# Redesigning a minibinder for a SnoaL-like domain protein

The target is a SnoaL-like domain-containing protein from the Terrabacteria group.

Target sequence: MSARGAIENVLNRYSIAYDDNDMAEMADTFAEDAVLTMRIAGGDLIGPFEGKPAVMKLMTDSLASQTDQRRHVTTNVAIRKETEDAATVTSYLTLISVQDGKATLLSTAKYEDELVREGDGAWRFTKRHIELDLPY

Starting minibinder: GYSARFMRFLIVIMDRETEKSKYYPEFQRLKKLWKKADKEGDKAALDRIGKQLFEVYAKAKAE

Here is the predicted structure of the unmutated complex.
Amino acid sequence: MSARGAIENVLNRYSIAYDDNDMAEMADTFAEDAVLTMRIAGGDLIGPFEGKPAVMKLMTDSLASQTDQRRHVTTNVAIRKETEDAATVTSYLTLISVQDGKATLLSTAKYEDELVREGDGAWRFTKRHIELDLPY
Amino acid sequence: GYSARFMRFLIVIMDRETEKSKYYPEFQRLKKLWKKADKEGDKAALDRIGKQLFEVYAKAKAE
């Protein structure tokens, strides 16, 4: 798999793992020192959530609060900078909820990501920023 | 205001950002009341307690 393909696949694995409640798979997309931040509708910076344990606690608590099936649809993946072992990536999120026989658009976001290729050859997030466009 | 779905998400965020604050016990008390109101479908209580949660969160962030 090309470096571009491997990098893009990490974004896909994160989203599918989230939507399938596969927290072990999601955890494997993050480096141990990963940092997650968020902003909602241009408001104040949320976080930072520093380190994989803190990031994963946020993910598990967020999933536990949900009653619906989600689809984190990631598109428009653009690698902004790339070296042999590091990448900066921008992408879009379309967030859809499926519940009671209906699919509903909840919100949209821009992801701003940093990834590294680790010693085992796997690419992992060192940073994920979620610029959520609207509350819902 | 925000949907209950979005409030459930926000409460997770606020909980994580207040967990080391001296205001965390009050936040936890209000969170439990909010979740009870949510389970019961009590819209007036959801709005009232939601405002209280945002006020406590703001105090925690200001310290």

All structures and binding effects here are computed predictions, and experiments might show something different.

## Round 1: F54Q

The starting design is the first template. Its F54, in helix 3, makes no stable contact with the target. In the prediction, the F54Q variant seems to bind more strongly than the template, and it takes over that role.

Q54 does not engage the target either, although binder F9 gains a contact with target S62. Any benefit is probably indirect, perhaps through how the binder's helices settle.

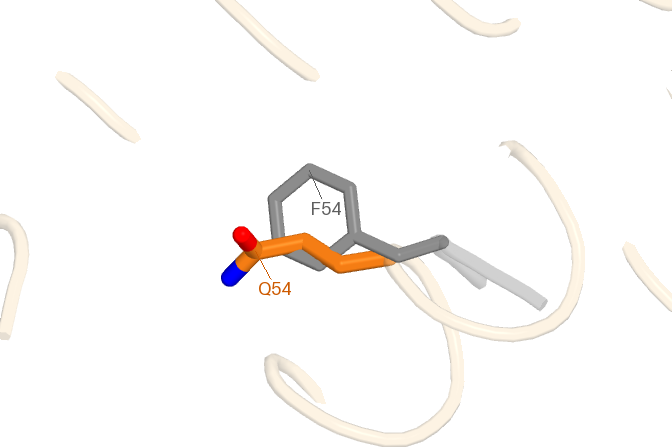
Close-up of F54Q, with the old side chain in gray and the new one in orange; target residues, blue in these close-ups, are too distant to be drawn here. Only one of the repeated predictions is pictured each time, with dashes for its possible hydrogen bonds; the discussion ignores those that don't recur across predictions.

## Round 2: F6W+R8S+F9H

All three positions lie in helix 1. F6 rests against target I40, P135 and Y136, R8 against S65, and F9 against M38 and S62. If these substitutions were made, predicted binding would be severely compromised, so the template stays.

The variant has no reliable placement on the target. Enlarging one phenylalanine and making the other polar could spoil a largely hydrophobic fit, but the three effects cannot be separated.

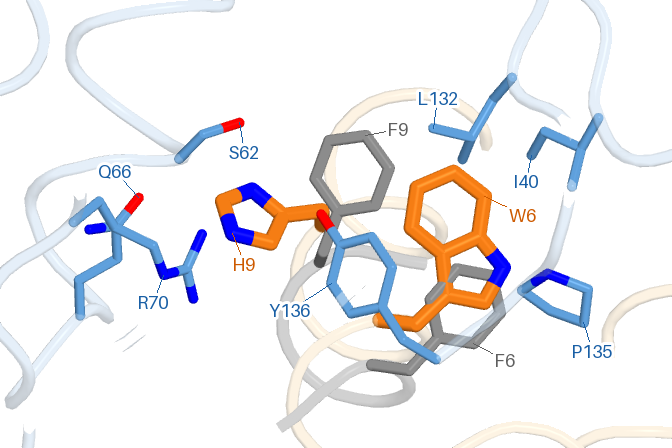
F6W and F9H, with target residues including I40, S62, P135 and Y136.

## Round 3: F9V

This time only F9, the ring against target M38 and S62, changes. The F9V variant is predicted to associate far less readily than the template and is dropped.

No dependable bound arrangement emerges. Valine is still hydrophobic, but it is short and suits a helix less well, so greasiness alone appears insufficient here.

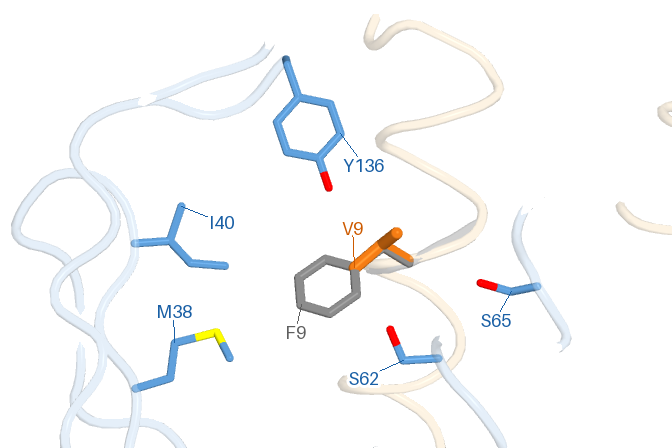
F9V overlaid on the template's pose, near target M38, I40, S62 and S65.

## Round 4: I13W

Binder I13, a helical turn beyond F9, lies against I46 in a target loop. Carrying I13W, the binder falls far short of the template in predicted binding, and isoleucine stays.

The prediction cannot settle on a complex. A likely explanation is that the bulky indole does not fit where a compact aliphatic side chain does.

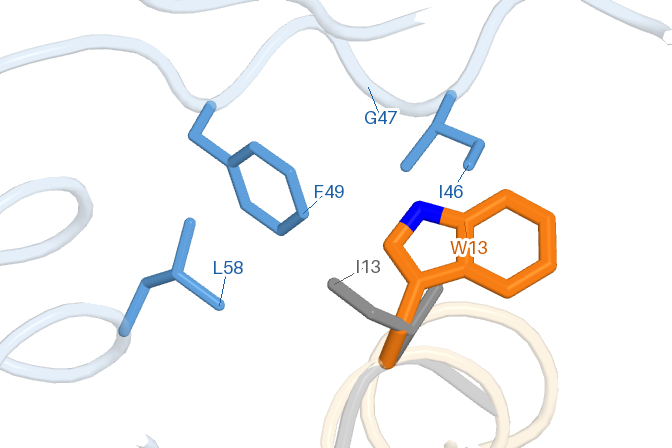
I13W overlaid on the template's pose, near target I46, G47, F49 and L58.

## Round 5: Y2F+R8N+F9M

Y2, in the binder's opening loop, touches target P135, while R8 meets S65 and F9 meets M38 and S62. This variant seems, by prediction, to bind much less strongly than the template and is set aside.

F2 keeps the proline contact, but N8 only grazes S65. M9 loses the phenylalanine's partners and merely brushes target I40, S65, L132 and Y136. Looser packing along helix 1 is a plausible cause, though no substitution is tested alone here.

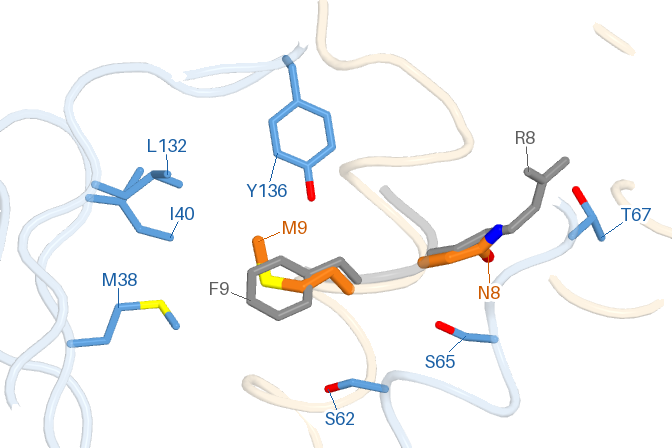
F9M and R8N, with target residues including M38, I40, S62 and S65.

## Round 6: F6S

Binder F6 sits against I40 on a target strand and P135 and Y136 at the target's C-terminus. With serine in its place, modelled binding would be badly compromised, so F6 is retained.

The variant finds no convincing position on the target. A small hydroxyl side chain presumably cannot replace the broad nonpolar face that the ring offers these residues.

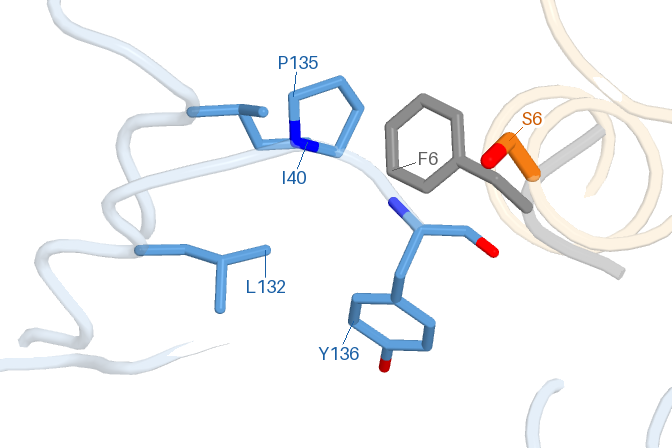
F6S beside target I40, L132, P135 and Y136.

## Round 7: K61P

K61, near the end of the binder's helix 3, makes only glancing contact with target D44 and L45. The K61P variant is expected to associate less readily than the template and is not kept.

P61 has no lasting target contact. Proline may disturb the end of the helix, and it also removes a positive charge near the acidic D44.

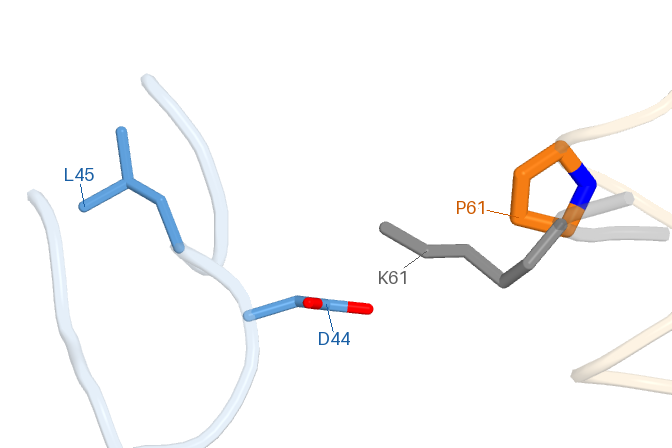
K61P near target D44 and L45.

## Round 8: S3D+F9I+E17N

Binder S3 hydrogen-bonds to the backbone of target Y136, F9 contacts M38 and S62, and E17 hydrogen-bonds to the backbone of G47. With all three replaced, the binder greatly underperforms the template in predicted binding, and the set is discarded.

There is no trustworthy complex to inspect. F9I resembles the valine substitution of round 3 and might be enough to explain the loss, but the other changes could contribute.

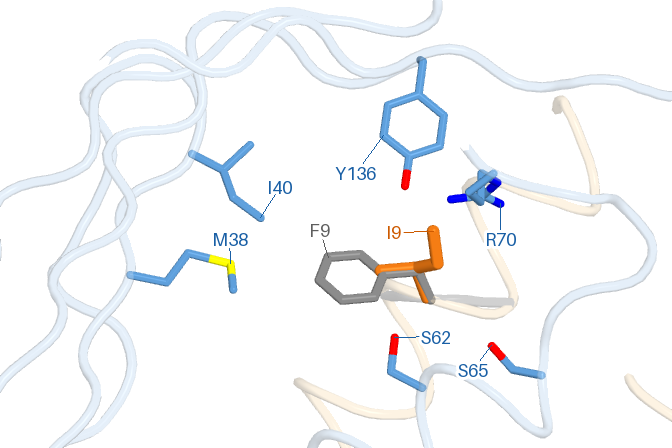
F9I overlaid on the template's pose, near target M38, I40, S62 and Y136.

## Round 9: Y2K+R8K+E17D

In the template, Y2 meets target P135, R8 meets S65, and E17 reaches the G47 backbone. The computed result suggests that this variant binds far less strongly, so the template is unchanged.

Again the binder's placement is uncertain. R8K and E17D preserve charge but alter shape and reach, while Y2K removes a ring from beside the proline. Which matters most is unresolved.

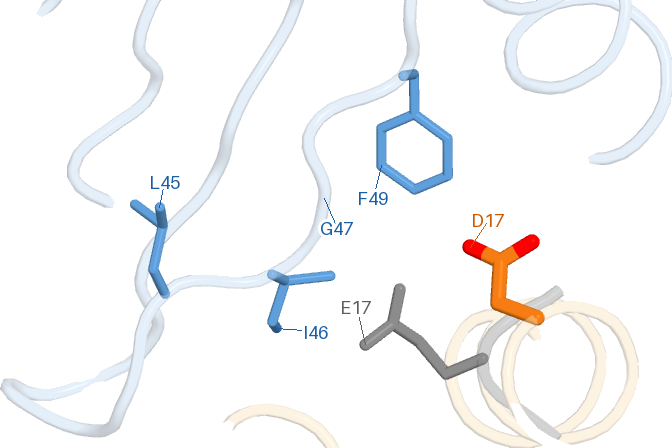
E17D beside target L45, I46, G47 and F49.

## Round 10: R16A

R16, in binder helix 1, lies against target F49 and K57 and hydrogen-bonds to the backbone of A54. If it were cut back to alanine, predicted binding would improve. R16A is carried forward in the new template.

A16 retains only the F49 contact. Binder E17 now leans on F49 too, while F9 loses S62. In the starting design, the arginine's charge sits close to the positive target K57, so relieving repulsion may be worth more than the lost hydrogen bond.

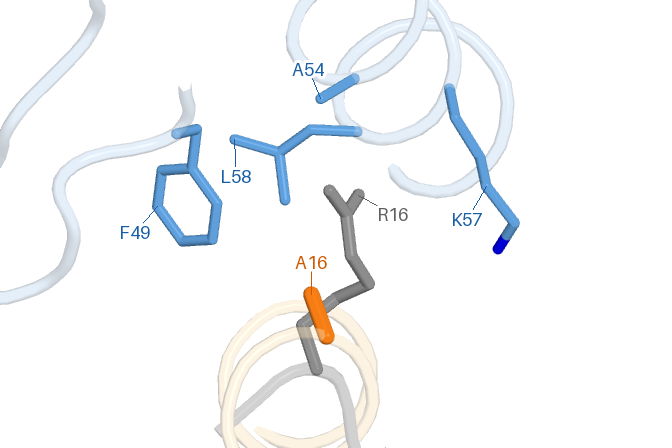
R16A with target F49, A54, K57 and L58.

## Round 11: R5Q

Binder R5, early in helix 1, forms a salt bridge with target D68, hydrogen-bonds to Q99 and rests on L106 and Y136. It also lies close to the like charge of target R70. The R5Q variant is predicted to associate about as readily as the template, which stays in place.

Q5 hydrogen-bonds to D68 and S97 and still touches Y136. Giving up the salt bridge and escaping repulsion from R70 may roughly cancel.

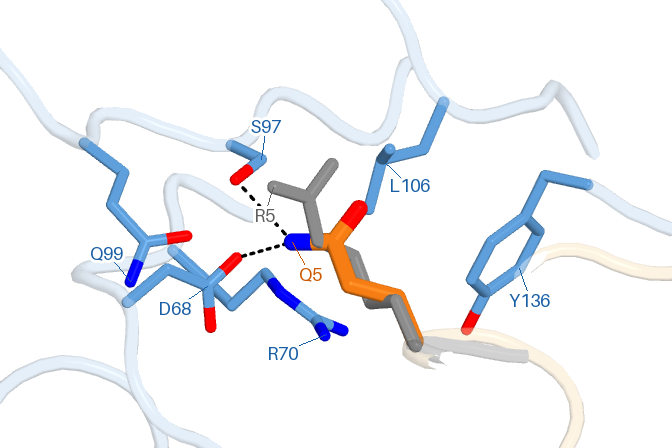
R5Q among target D68, R70, S97, Q99, L106 and Y136.

## Round 12: E17N

Binder E17 now contacts target I46 and F49 as well as hydrogen-bonding to the G47 backbone. Carrying E17N, the binder underperforms the template in modelled binding, so glutamate remains.

N17 keeps only F49, although binder I13 picks up target M38. The shorter, neutral side chain probably cannot hold this loop as glutamate does.

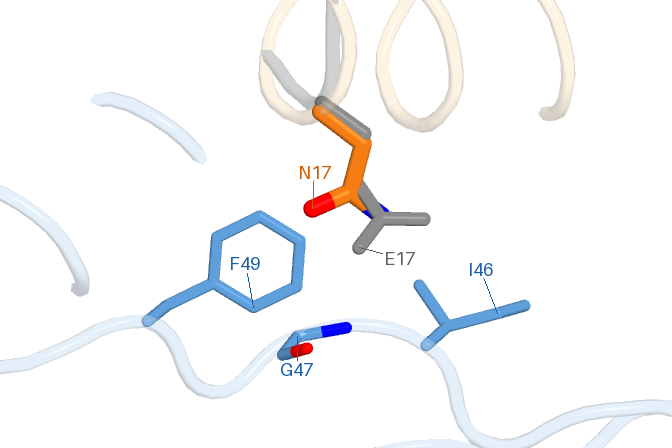
E17N next to target I46, G47 and F49.

## Round 13: Y2F

Binder Y2, which rests on target P135, loses just its hydroxyl group. The Y2F variant seems to match the template in predicted binding strength and is not adopted.

F2 contacts the same proline, suggesting that the hydroxyl adds little. This also points toward R8N or F9M as the source of the loss in round 5.

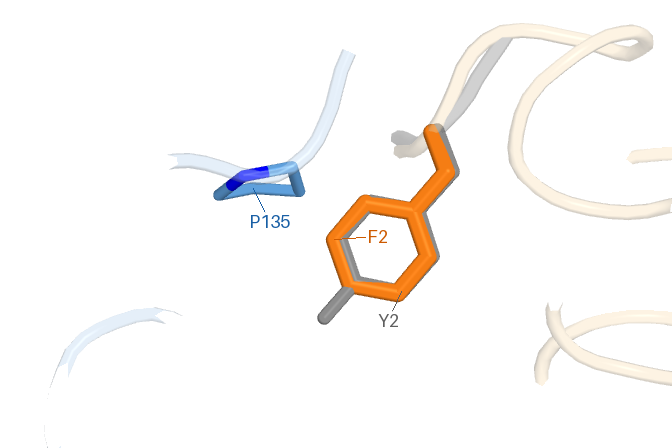
Y2F against target P135.

## Round 14: R5Q+A16M+Y57W

Binder R5 engages target D68, Q99, L106 and Y136 while sitting near R70. A16 touches F49, and the binder's Y57, in helix 3, just reaches I46. If these substitutions were made together, binding would be expected to improve, and all three enter the template.

Q5 hydrogen-bonds to D68 and contacts L106. M16 spans target F49, K57 and L58, and W57 settles against I46. Elsewhere, binder F9 regains S62, while V12 loses S62 and I13 loses L58.

Since R5Q alone makes little difference, the fuller hydrophobic packing at positions 16 and 57 is a likely source of the gain, but neither substitution can be credited individually.

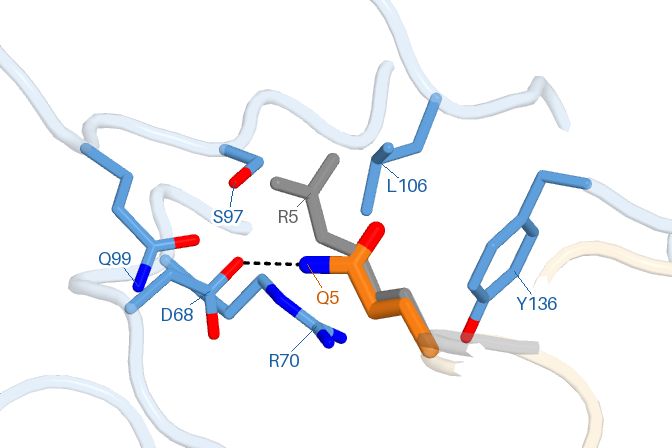
R5Q from this combination, with target D68, R70, S97, Q99, L106 and Y136.

## Round 15: V12Q

V12, in binder helix 1, sits against D61 on a target helix. The V12Q variant is predicted to associate much less readily than the template and is dropped.

Q12 still touches D61, so the contacts do not explain the loss. A longer, polar side chain may be hard to accommodate between the two helices.

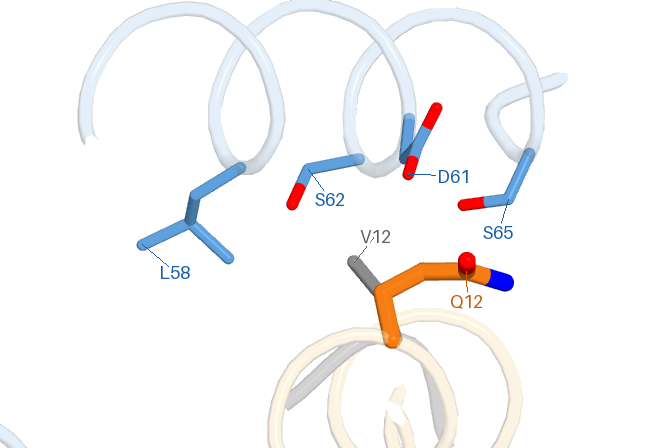
V12Q facing target L58, D61, S62 and S65.

## Round 16: G50S

G50 lies in the binder's helix 3 and has no persistent target contact. With G50S, the binder matches the template in computed binding, and glycine is kept.

S50 also stays clear of the target, consistent with a small change away from the interface having little effect.

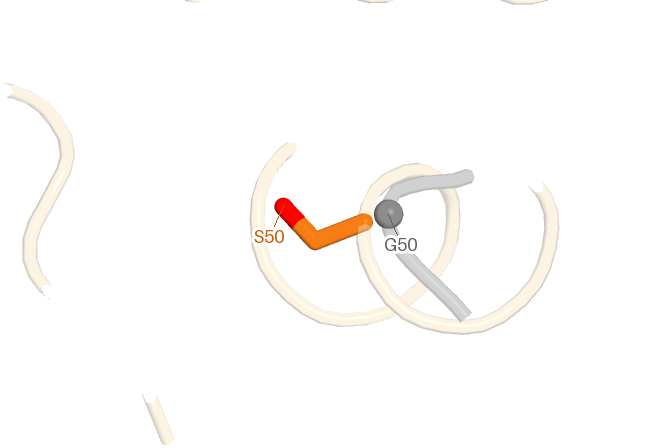
G50S, with no target residue near enough to be drawn.

## Round 17: M16F

Binder M16 lies across target F49, K57 and L58. By prediction, the M16F variant appears to bind less strongly than the template, so methionine stays.

F16 touches only F49, and neighboring binder E17 loses its own contact with that residue. A rigid ring probably follows this surface less well than a flexible methionine.

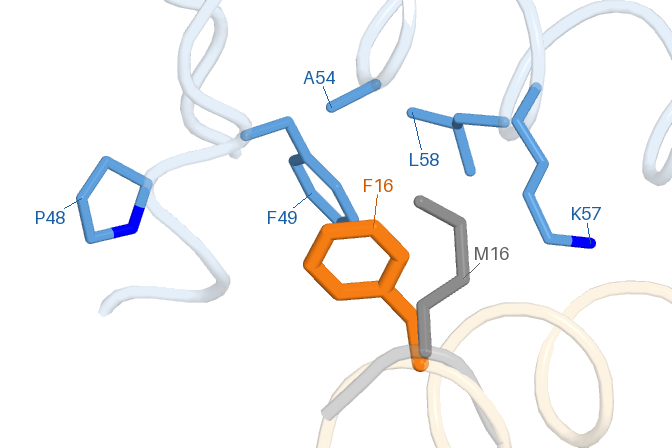
M16F with target P48, F49, A54, K57 and L58.

## Round 18: V12K

Binder V12, against target D61, is now replaced with a positively charged residue. Were this substitution made, predicted binding would suffer greatly, and valine is retained.

K12 touches D61 without forming a salt bridge. Binder Q5 loses L106, I13 trades I46 for M38, and F6 gains L132, suggesting that helix 1 shifts. As with glutamine, a long polar side chain seems to fit poorly, even opposite an acidic residue.

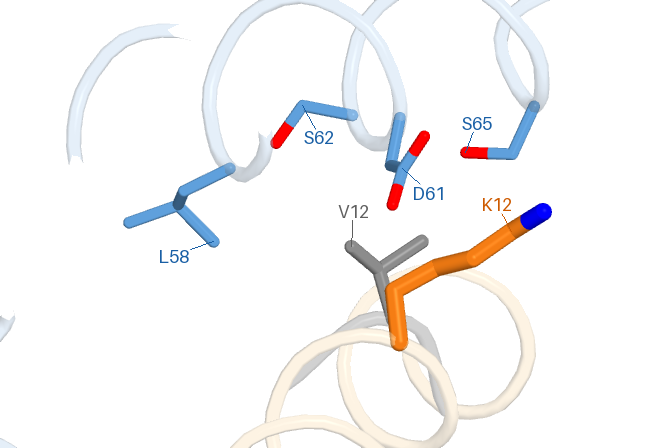
V12K facing target L58, D61, S62 and S65.

## Round 19: I13V

Binder I13, resting on target I46, is shortened by one carbon. The I13V variant is expected to associate about as readily as the template, which is left unchanged.

V13 preserves the I46 contact. Together with round 4, this suggests that the site tolerates slight trimming much better than added bulk.

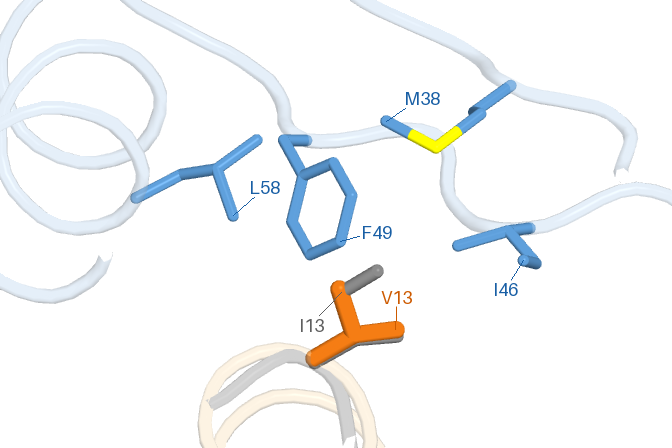
I13V among target M38, I46, F49 and L58.

## The final design

The best design overall is the template from round 14. It differs from the start by R5Q+R16M+F54Q+Y57W and is predicted to bind far better, with a confidently modelled interface.

Final sequence: GYSAQFMRFLIVIMDMETEKSKYYPEFQRLKKLWKKADKEGDKAALDRIGKQLQEVWAKAKAE

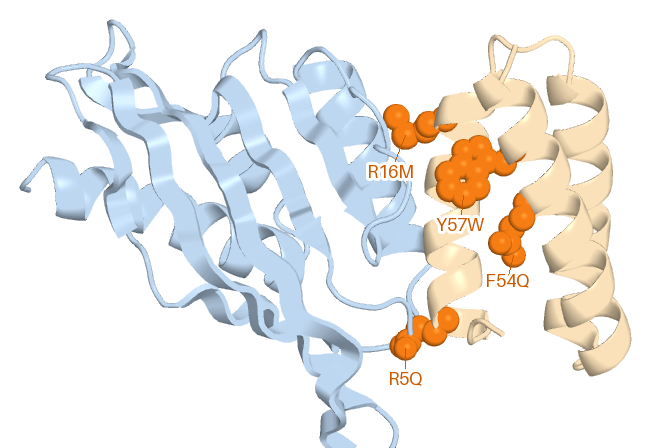
The whole final complex, with the target in pale blue, the binder in pale orange and side chains that differ from the start as orange spheres.

## What this target wants from a binder

The predictions favor an interface carried by binder helix 1, with phenylalanine at position 6 against target I40, P135 and Y136, and at position 9 against M38 and S62. Every variant that replaces either ring fares far worse, although only F6S and F9V test this singly.

Further along, they favor compact hydrophobic side chains: valine at 12 against target D61, and isoleucine or valine at 13 against I46. Position 16 suits an uncharged residue, with alanine preferred to arginine and methionine to phenylalanine near target F49, K57 and L58. Glutamate at 17 has the reach to hydrogen-bond to the G47 backbone.

Around this core, position 2 accepts tyrosine or phenylalanine against target P135, and position 5 accepts arginine or glutamine beside D68. Binder S3 hydrogen-bonds to the Y136 backbone and W57 adds packing on I46, though neither is tested alone. Glutamine at 54 is favored over phenylalanine despite making no stable target contact.

The predictions argue against long polar side chains at 12, tryptophan at 13, asparagine at 17 and proline at 61. They also suggest weighing a substitution by its fit and neighboring charges, since an opposite charge nearby or an extra hydrogen bond does not guarantee better predicted binding.